Target, a BrnT family toxin from Nocardiopsis: MFRAVQWNDASEEHIGRHGVMPQEVEDVLFHPPRWVEWRRDSTRAVFGRTGEGRYLAVLVADRGRGEVFVVTARDMTPAERRTYRKKAK

Starting binder: MARRRSPGGTPAEDEDEDDLREFQAHNRLLPYLGRMFRRNPPSDDPAQRQAHLRRALRFARRQGLSDAFGRRIFLAQYARWRAAQ

Structure prediction before any mutation:
């Protein structure tokens, strides 16, 4: 689904505040299972797990043609983990 | 159950919204700096640098960026433009 991931200084600062590494974001974006939720302003929340099993929520802005720009990433809340287990594919 | 700003939003979702606003503000700042530097190219003149910085911070504040974040972005972009001259 996602073909390329772009970053800027804001997105790197945001994920750093949450102790999330760029590789963990890429794990989620490039590997199923994922749960995807449309948000406003042409953004999507992508819920997935890292290679080491961490549950992340990744907010991306769509750039078209499978390209996304990372906005931020954080750990899922308990409620989000429950929904992820039900919906992710 | 504590709310921050958005009706019905969770604290985590409110933080996502704050991050999105900052991300969008940052993306508006870079083209503004590009236009400013094209019109008045960076130089070694400290007075010019300060005038550029004041203008950039005024714009960044209108976009909702903190002065600290706006200053960091300005200085990085200023250095890039100077090195490219």
């Amino acid at each position: 689904m996602f073909r390329a991931v772009q970053w800027n200084d804001a997105s790197e600062e945001h994920i750093g505040r949450h102790g999330v590494m760029p590789q963990e974001v890429e794990d989620v974006l490039f590997h199923p299972p994922r749960w995807v939720e449309w948000r406003r302003d042409s953004t999507r929340a992508v819920f997935g797990r890292t290679g080491e099993g961490r549950y992340l929520a990744v907010l991306v802005a769509d750039r078209g043609r499978g390209e996304v720009f990372v906005v931020t990433a954080r750990d899922m809340t308990p409620a989000e983990r429950r929904t992820y287990r039900k919906k992710a594919k | 159950m504590a709310r921050r700003r958005s009706p019905g939003g969770t604290p985590a979702e409110d933080e996502d919204e704050d991050d999105l606003r900052e991300f969008q503000a940052h993306n508006r700042l870079l083209p503004y700096l590009g236009r400013m530097f094209r019109r008045n190219p960076p130089s070694d003149d400290p007075a010019q640098r300060q005038a550029h910085l004041r203008r950039a911070l005024r714009f960044a504040r209108r976009q909702g960026l903190s002065d600290a974040f706006g200053r960091r972005i300005f200085l990085a972009q200023y250095a890039r433009w100077r090195a490219a001259q």

The target site combines a helical stretch carrying Ala10, Glu13, His14 and Arg17 with strands carrying Arg39, Arg40, Phe69, Val71 and Arg74. The binder lays its first helix across it, pairing acidic side chains with the arginines and setting its Leu20 and Phe23 against Val71. Its third helix contributes Arg72, which pairs with target Glu13.

All structures and binding effects here come from a predictive model, not from laboratory tests. Mutations are always in the binder, and each design is made from and compared with the best so far, the template.

Design 1 tries Phe23Met and Arg72Lys, and predicted binding rises. Methionine keeps the ring's contacts with target Asn8, Phe69 and Val71 and adds Ala10 and Ser11, perhaps because a flexible chain follows this surface more closely. Lys72 preserves the salt bridge to target Glu13 and also packs against it. Binder Glu13 gains a bridge to target Arg39, while binder His26 loses its hydrogen bond to target Asn8. The mutations share the credit, and both enter the template.

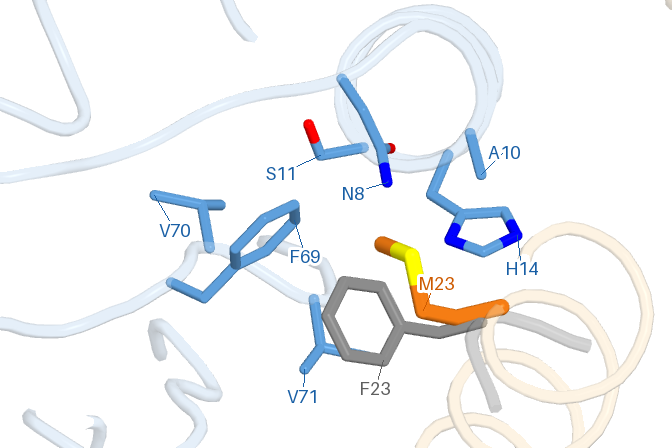
Phe23Met near target Asn8, Ala10, Ser11, Phe69 and Val71, with the old side chain gray, the new one orange and target residues blue. Throughout, dashed lines are the polar contacts of just the one model drawn; the text counts only contacts that most of the models share.

Design 2 combines Ala12Tyr, Met23Phe, Phe69Tyr and Ala76Val, and its modelled hold is far looser. No reliable placement emerges, so there are no new contacts to read. Both alanines only grazed the target, at Arg74 and Thr77 for position 12 and Asp9 for 76. Larger residues may not fit there, but no single mutation can be blamed.

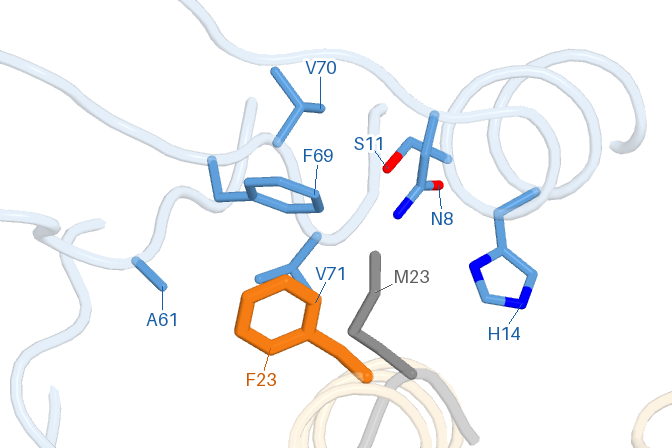
Met23Phe beside target Asn8, Ser11, Phe69 and Val71.

With Met23Tyr, His26Tyr, Lys72Ser and Ala76Val installed, design 3 is expected to be a far inferior binder. Its position on the target is uncertain. Serine cannot replace lysine's salt bridge to target Glu13, and tyrosine puts a rigid, polar-tipped ring where methionine nestled; either could contribute.

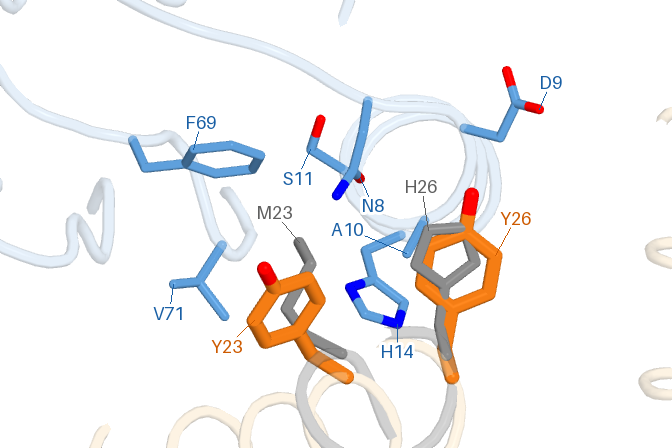
Met23Tyr and His26Tyr, laid onto the template's pose, near target Asn8, Ala10, Phe69 and Val71.

Modelling Pro11Arg and Ala12Tyr in design 4 suggests much poorer binding, with no dependable pose. Pro11 had no lasting target contact, though proline can help start a helix. The new arginine may be repelled by target Arg74, or the tyrosine may crowd it. Ala12Tyr has now appeared in two large losses, never alone.

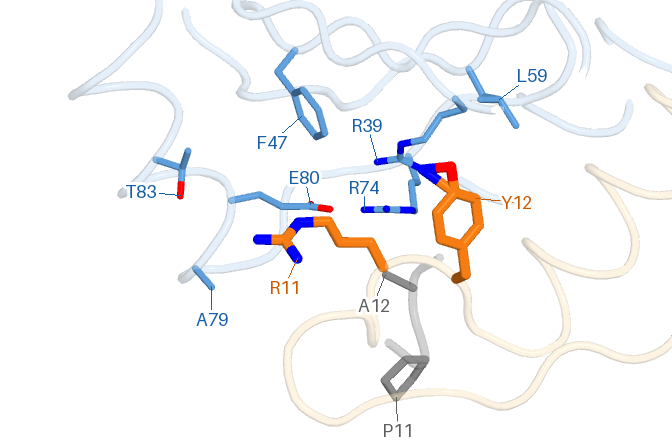
Pro11Arg and Ala12Tyr near target Arg39, Arg74 and Glu80.

For Glu15Leu with Asp16Glu, design 5, the predicted outcome is a large loss. The model cannot dock it convincingly. Glu15 rested on target His18, and Asp16 bridged both target Arg39 and Arg74. Glutamate retains the charge, but its extra carbon may misplace that double bridge, while leucine removes a polar partner for the histidine.

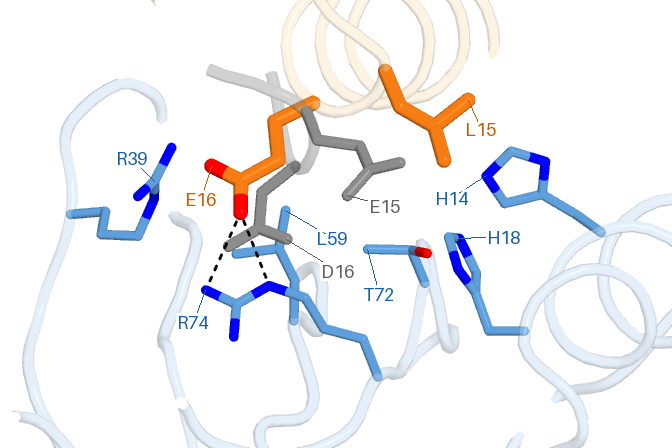
Glu15Leu and Asp16Glu near target His18, Arg39 and Arg74.

Design 6 tries His26Tyr and Phe69Tyr, and predicted binding holds about steady. Tyr26 covers target Asn8 and Ala10 as histidine did, so either ring seems to serve. Tyr69 stays against target Glu13 but leaves Ala10, and binder Lys72 stops packing on that glutamate. The template is unchanged.

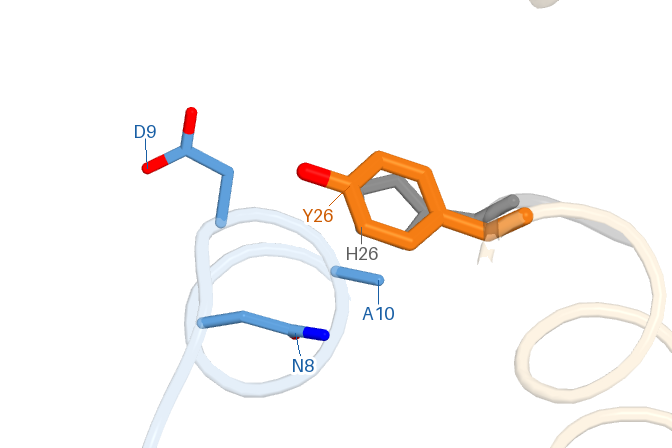
His26Tyr beside target Asn8, Asp9 and Ala10.

Design 7 carries Met23Phe and Ser43Val, and its computed grip is looser. Phenylalanine gives up target Ala10 and Ser11, and binder Glu13 loses its bridge to target Arg39, undoing gains seen in design 1. Binder position 43 lies in a loop and has no consistent target contact with either residue. The loss therefore probably comes from position 23, although an indirect effect of valine remains possible.

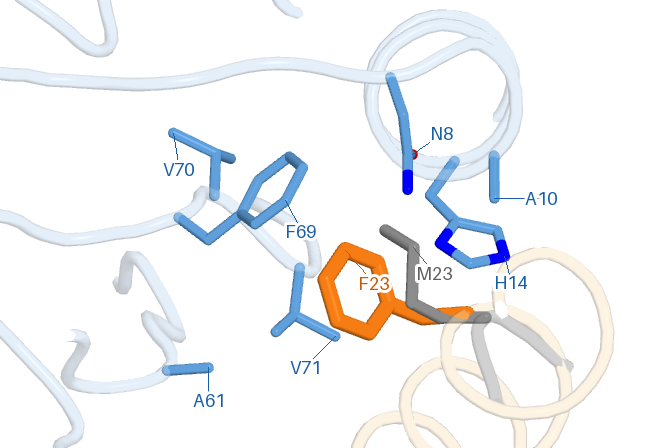
Met23Phe among target Asn8, Ala10, Phe69 and Val71.

With Glu13Asp and Glu15Arg, design 8 is predicted to be an inferior binder. The shorter Asp13 escapes the like charge of target Glu37 but no longer bridges Arg39, suggesting that reach matters here. Arg15 still lies against target His18, though it brings positive charge toward an arginine-rich surface.

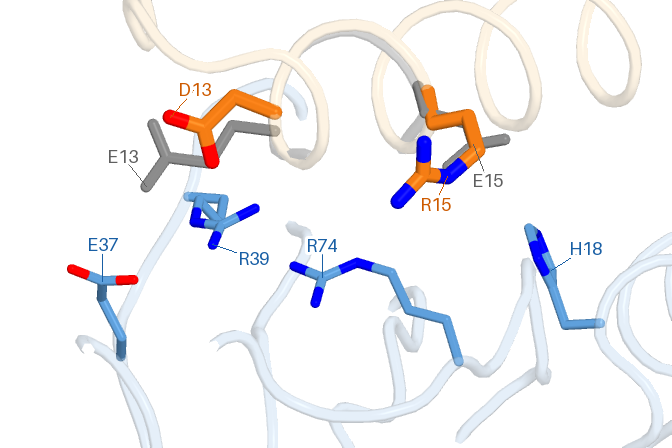
Glu13Asp and Glu15Arg near target His18, Glu37, Arg39 and Arg74.

Modelling design 9, with Glu13Gly, Glu15Ser, Phe69Met and Arg80His, points to much poorer binding. No trustworthy complex results. The mutations remove the side chains that bridged target Arg39 and Asp9, and alter those packed on His18, Ala10 and Glu13. Glycine may also loosen the binder's first helix. These effects cannot be separated.

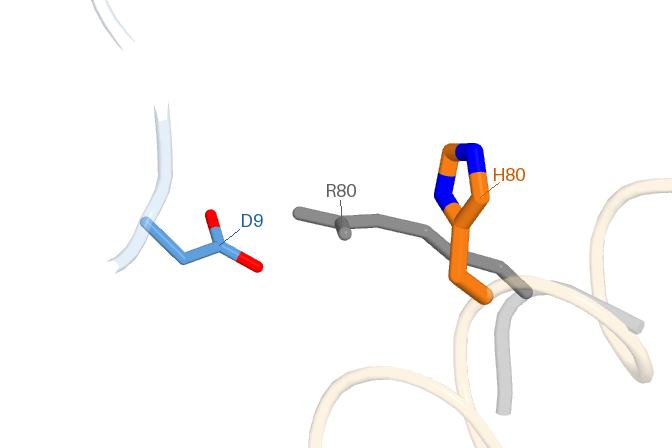
Arg80His, laid onto the template's pose, beside target Asp9.

In design 10, the expected result of Glu15Asp and Phe69Trp is a large loss. Its binding geometry is unresolved. Aspartate may fall short of target His18, and tryptophan may be too bulky for the space by target Ala10 and Glu13.

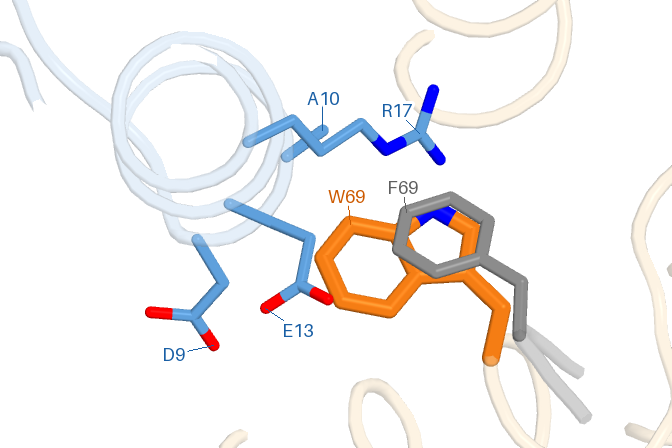
Phe69Trp near target Asp9, Ala10, Glu13 and Arg17.

Design 11 tries Glu15Arg and Glu22Asp, and modelled binding drops sharply. Glu22 packed against and hydrogen-bonded to target His14 while bridging Arg17; Asp22 merely brushes the histidine. Arg15 also loses touch with target His18. Since Glu15Arg was part of a milder loss in design 8, the shortened acid at 22 plausibly accounts for much of this one.

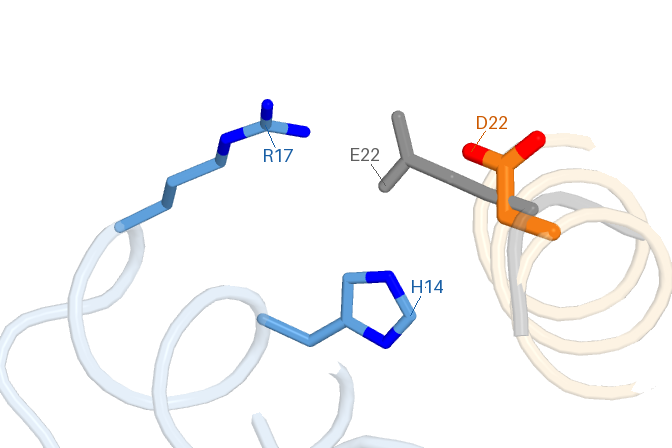
Glu22Asp beside target His14 and Arg17.

Design 12, with Glu22Ser and Asn27Glu, has a far looser predicted hold. Serine, like aspartate, forfeits the bonds to target His14 and Arg17. Glu27 trades asparagine's hydrogen bond to target Asn8 for a salt bridge to Arg63, and binder Arg80 loses its bridge to target Asp9. One new charge pair apparently cannot repay these losses.

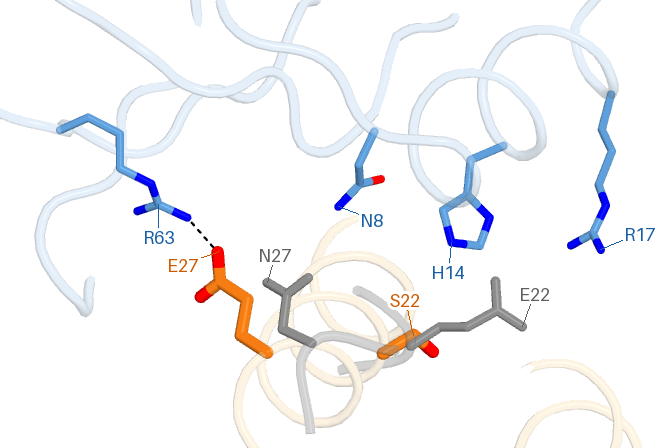
Glu22Ser and Asn27Glu with target Asn8, His14, Arg17 and Arg63.

With Glu17Asp, His26Tyr, Phe69Tyr and Lys72Arg installed, design 13 is expected to be a superior binder. Asp17 keeps the bridge to target Arg40, and binder Leu20 gains packing on target Asp41. Tyr26 retains the contacts with target Asn8 and Ala10, while Tyr69 only skims the target. Arg72 still pairs with target Glu13, despite nearing the like charge of Arg17.

The tyrosines together were neutral in design 6, which implicates Asp17, Arg72 or the combination, though the contacts do not clearly explain the gain. All four mutations pass into the template.

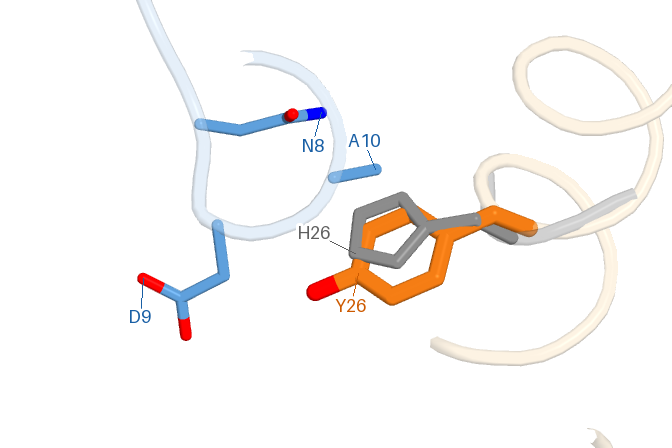
His26Tyr next to target Asn8, Asp9 and Ala10.

Modelling Met23Leu and Asn27His in design 14 suggests much poorer binding. In the new template, methionine reaches target Asn8, Ala10, Ser11, His14, Phe69 and Val71. Branched, shorter leucine keeps only Phe69 and Val71, so hydrophobicity alone seems insufficient. His27 also abandons the hydrogen bond to target Asn8.

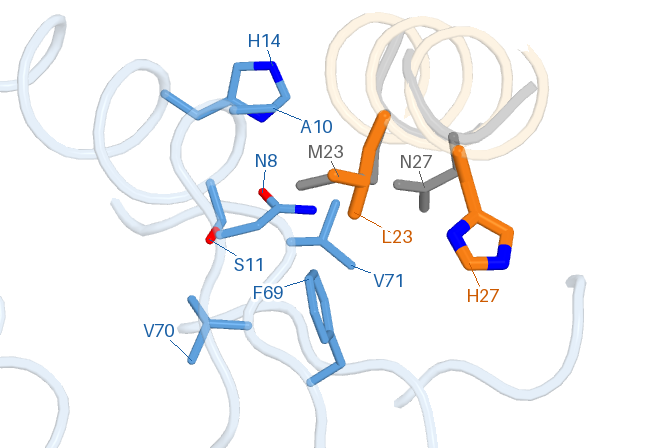
Met23Leu and Asn27His near target Asn8, Ala10, Ser11, Phe69 and Val71.

For design 15, the computed outcome of Leu20Ser and Arg80Tyr is a large loss. The binder finds no credible seat. Leu20 packed against target Asp41, Thr43 and Val71, a surface that small, polar serine would leave uncovered. Arg80 hardly met target Asp9 in this template, making Leu20Ser the likelier cause.

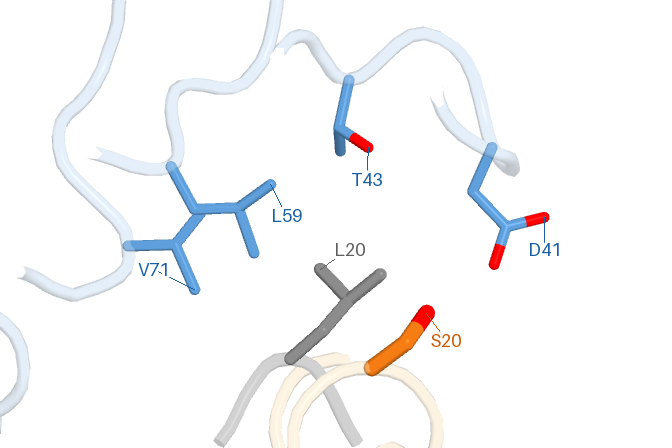
Leu20Ser, laid onto the template's pose, near target Asp41, Thr43, Leu59 and Val71.

Design 16 tries Asp17Leu, Met23Leu, Gln24Asn and Asn27Gln, and predicted binding falls steeply. Uncharged Leu17 cannot bridge target Arg40, and Leu23 again holds only target Phe69 and Val71. Asn24 loses a faint contact with target Asp41, while the longer Gln27 hydrogen-bonds to target Arg63 instead of Asn8. Any of these may contribute.

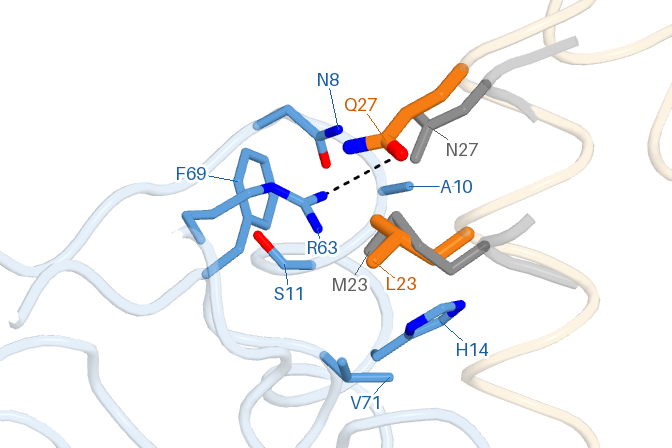
Met23Leu and Asn27Gln near target Asn8, Arg63, Phe69 and Val71.

Design 13 is the best overall, with a confidently modelled interface and far better predicted binding than the start. It carries Glu17Asp, Phe23Met, His26Tyr and Phe69Tyr, with position 72 back to arginine.

Its sequence: MARRRSPGGTPAEDEDDDDLREMQAYNRLLPYLGRMFRRNPPSDDPAQRQAHLRRALRFARRQGLSDAYGRRIFLAQYARWRAAQ

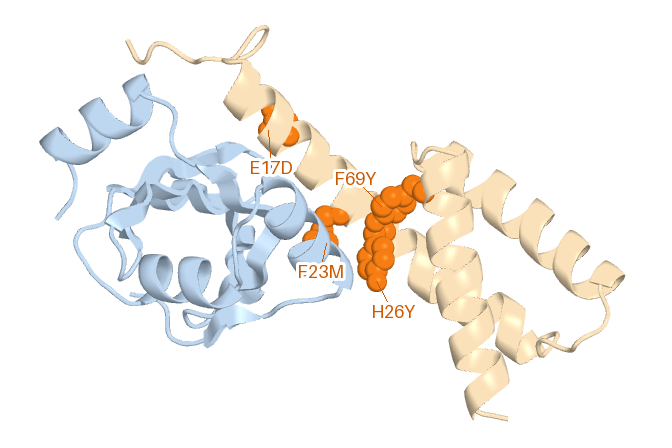
The whole final complex, with the target pale blue, the binder pale orange and side chains that differ from the start as orange spheres.

The predictions favor a first helix with acids of the right length for the target's basic residues: binder Glu13 for Arg39, Asp16 for Arg39 and Arg74, Asp17 for Arg40, Glu15 for His18, and Glu22 for His14 and Arg17. Binder Asp19, never varied, also engages target His14, Arg17 and Thr72. For packing, they favor Leu20 against target Thr43 and Val71, and flexible Met23 stretching from target Phe69 and Val71 to Ala10 and Ser11. Target Asn8 is best served by binder Asn27 and a ring at 26, and target Glu13 by a positive side chain at 72.

Because mutations always came in groups, the cautions are inferences. The predictions argue against shortening binder Glu13 or Glu22, replacing Glu15, lengthening Asp16, removing the charge at 17 or shrinking Leu20. They also disfavor rings or leucine at 23, bulky residues at 12, tryptophan at 69, and giving up the bond to target Asn8 for one to Arg63.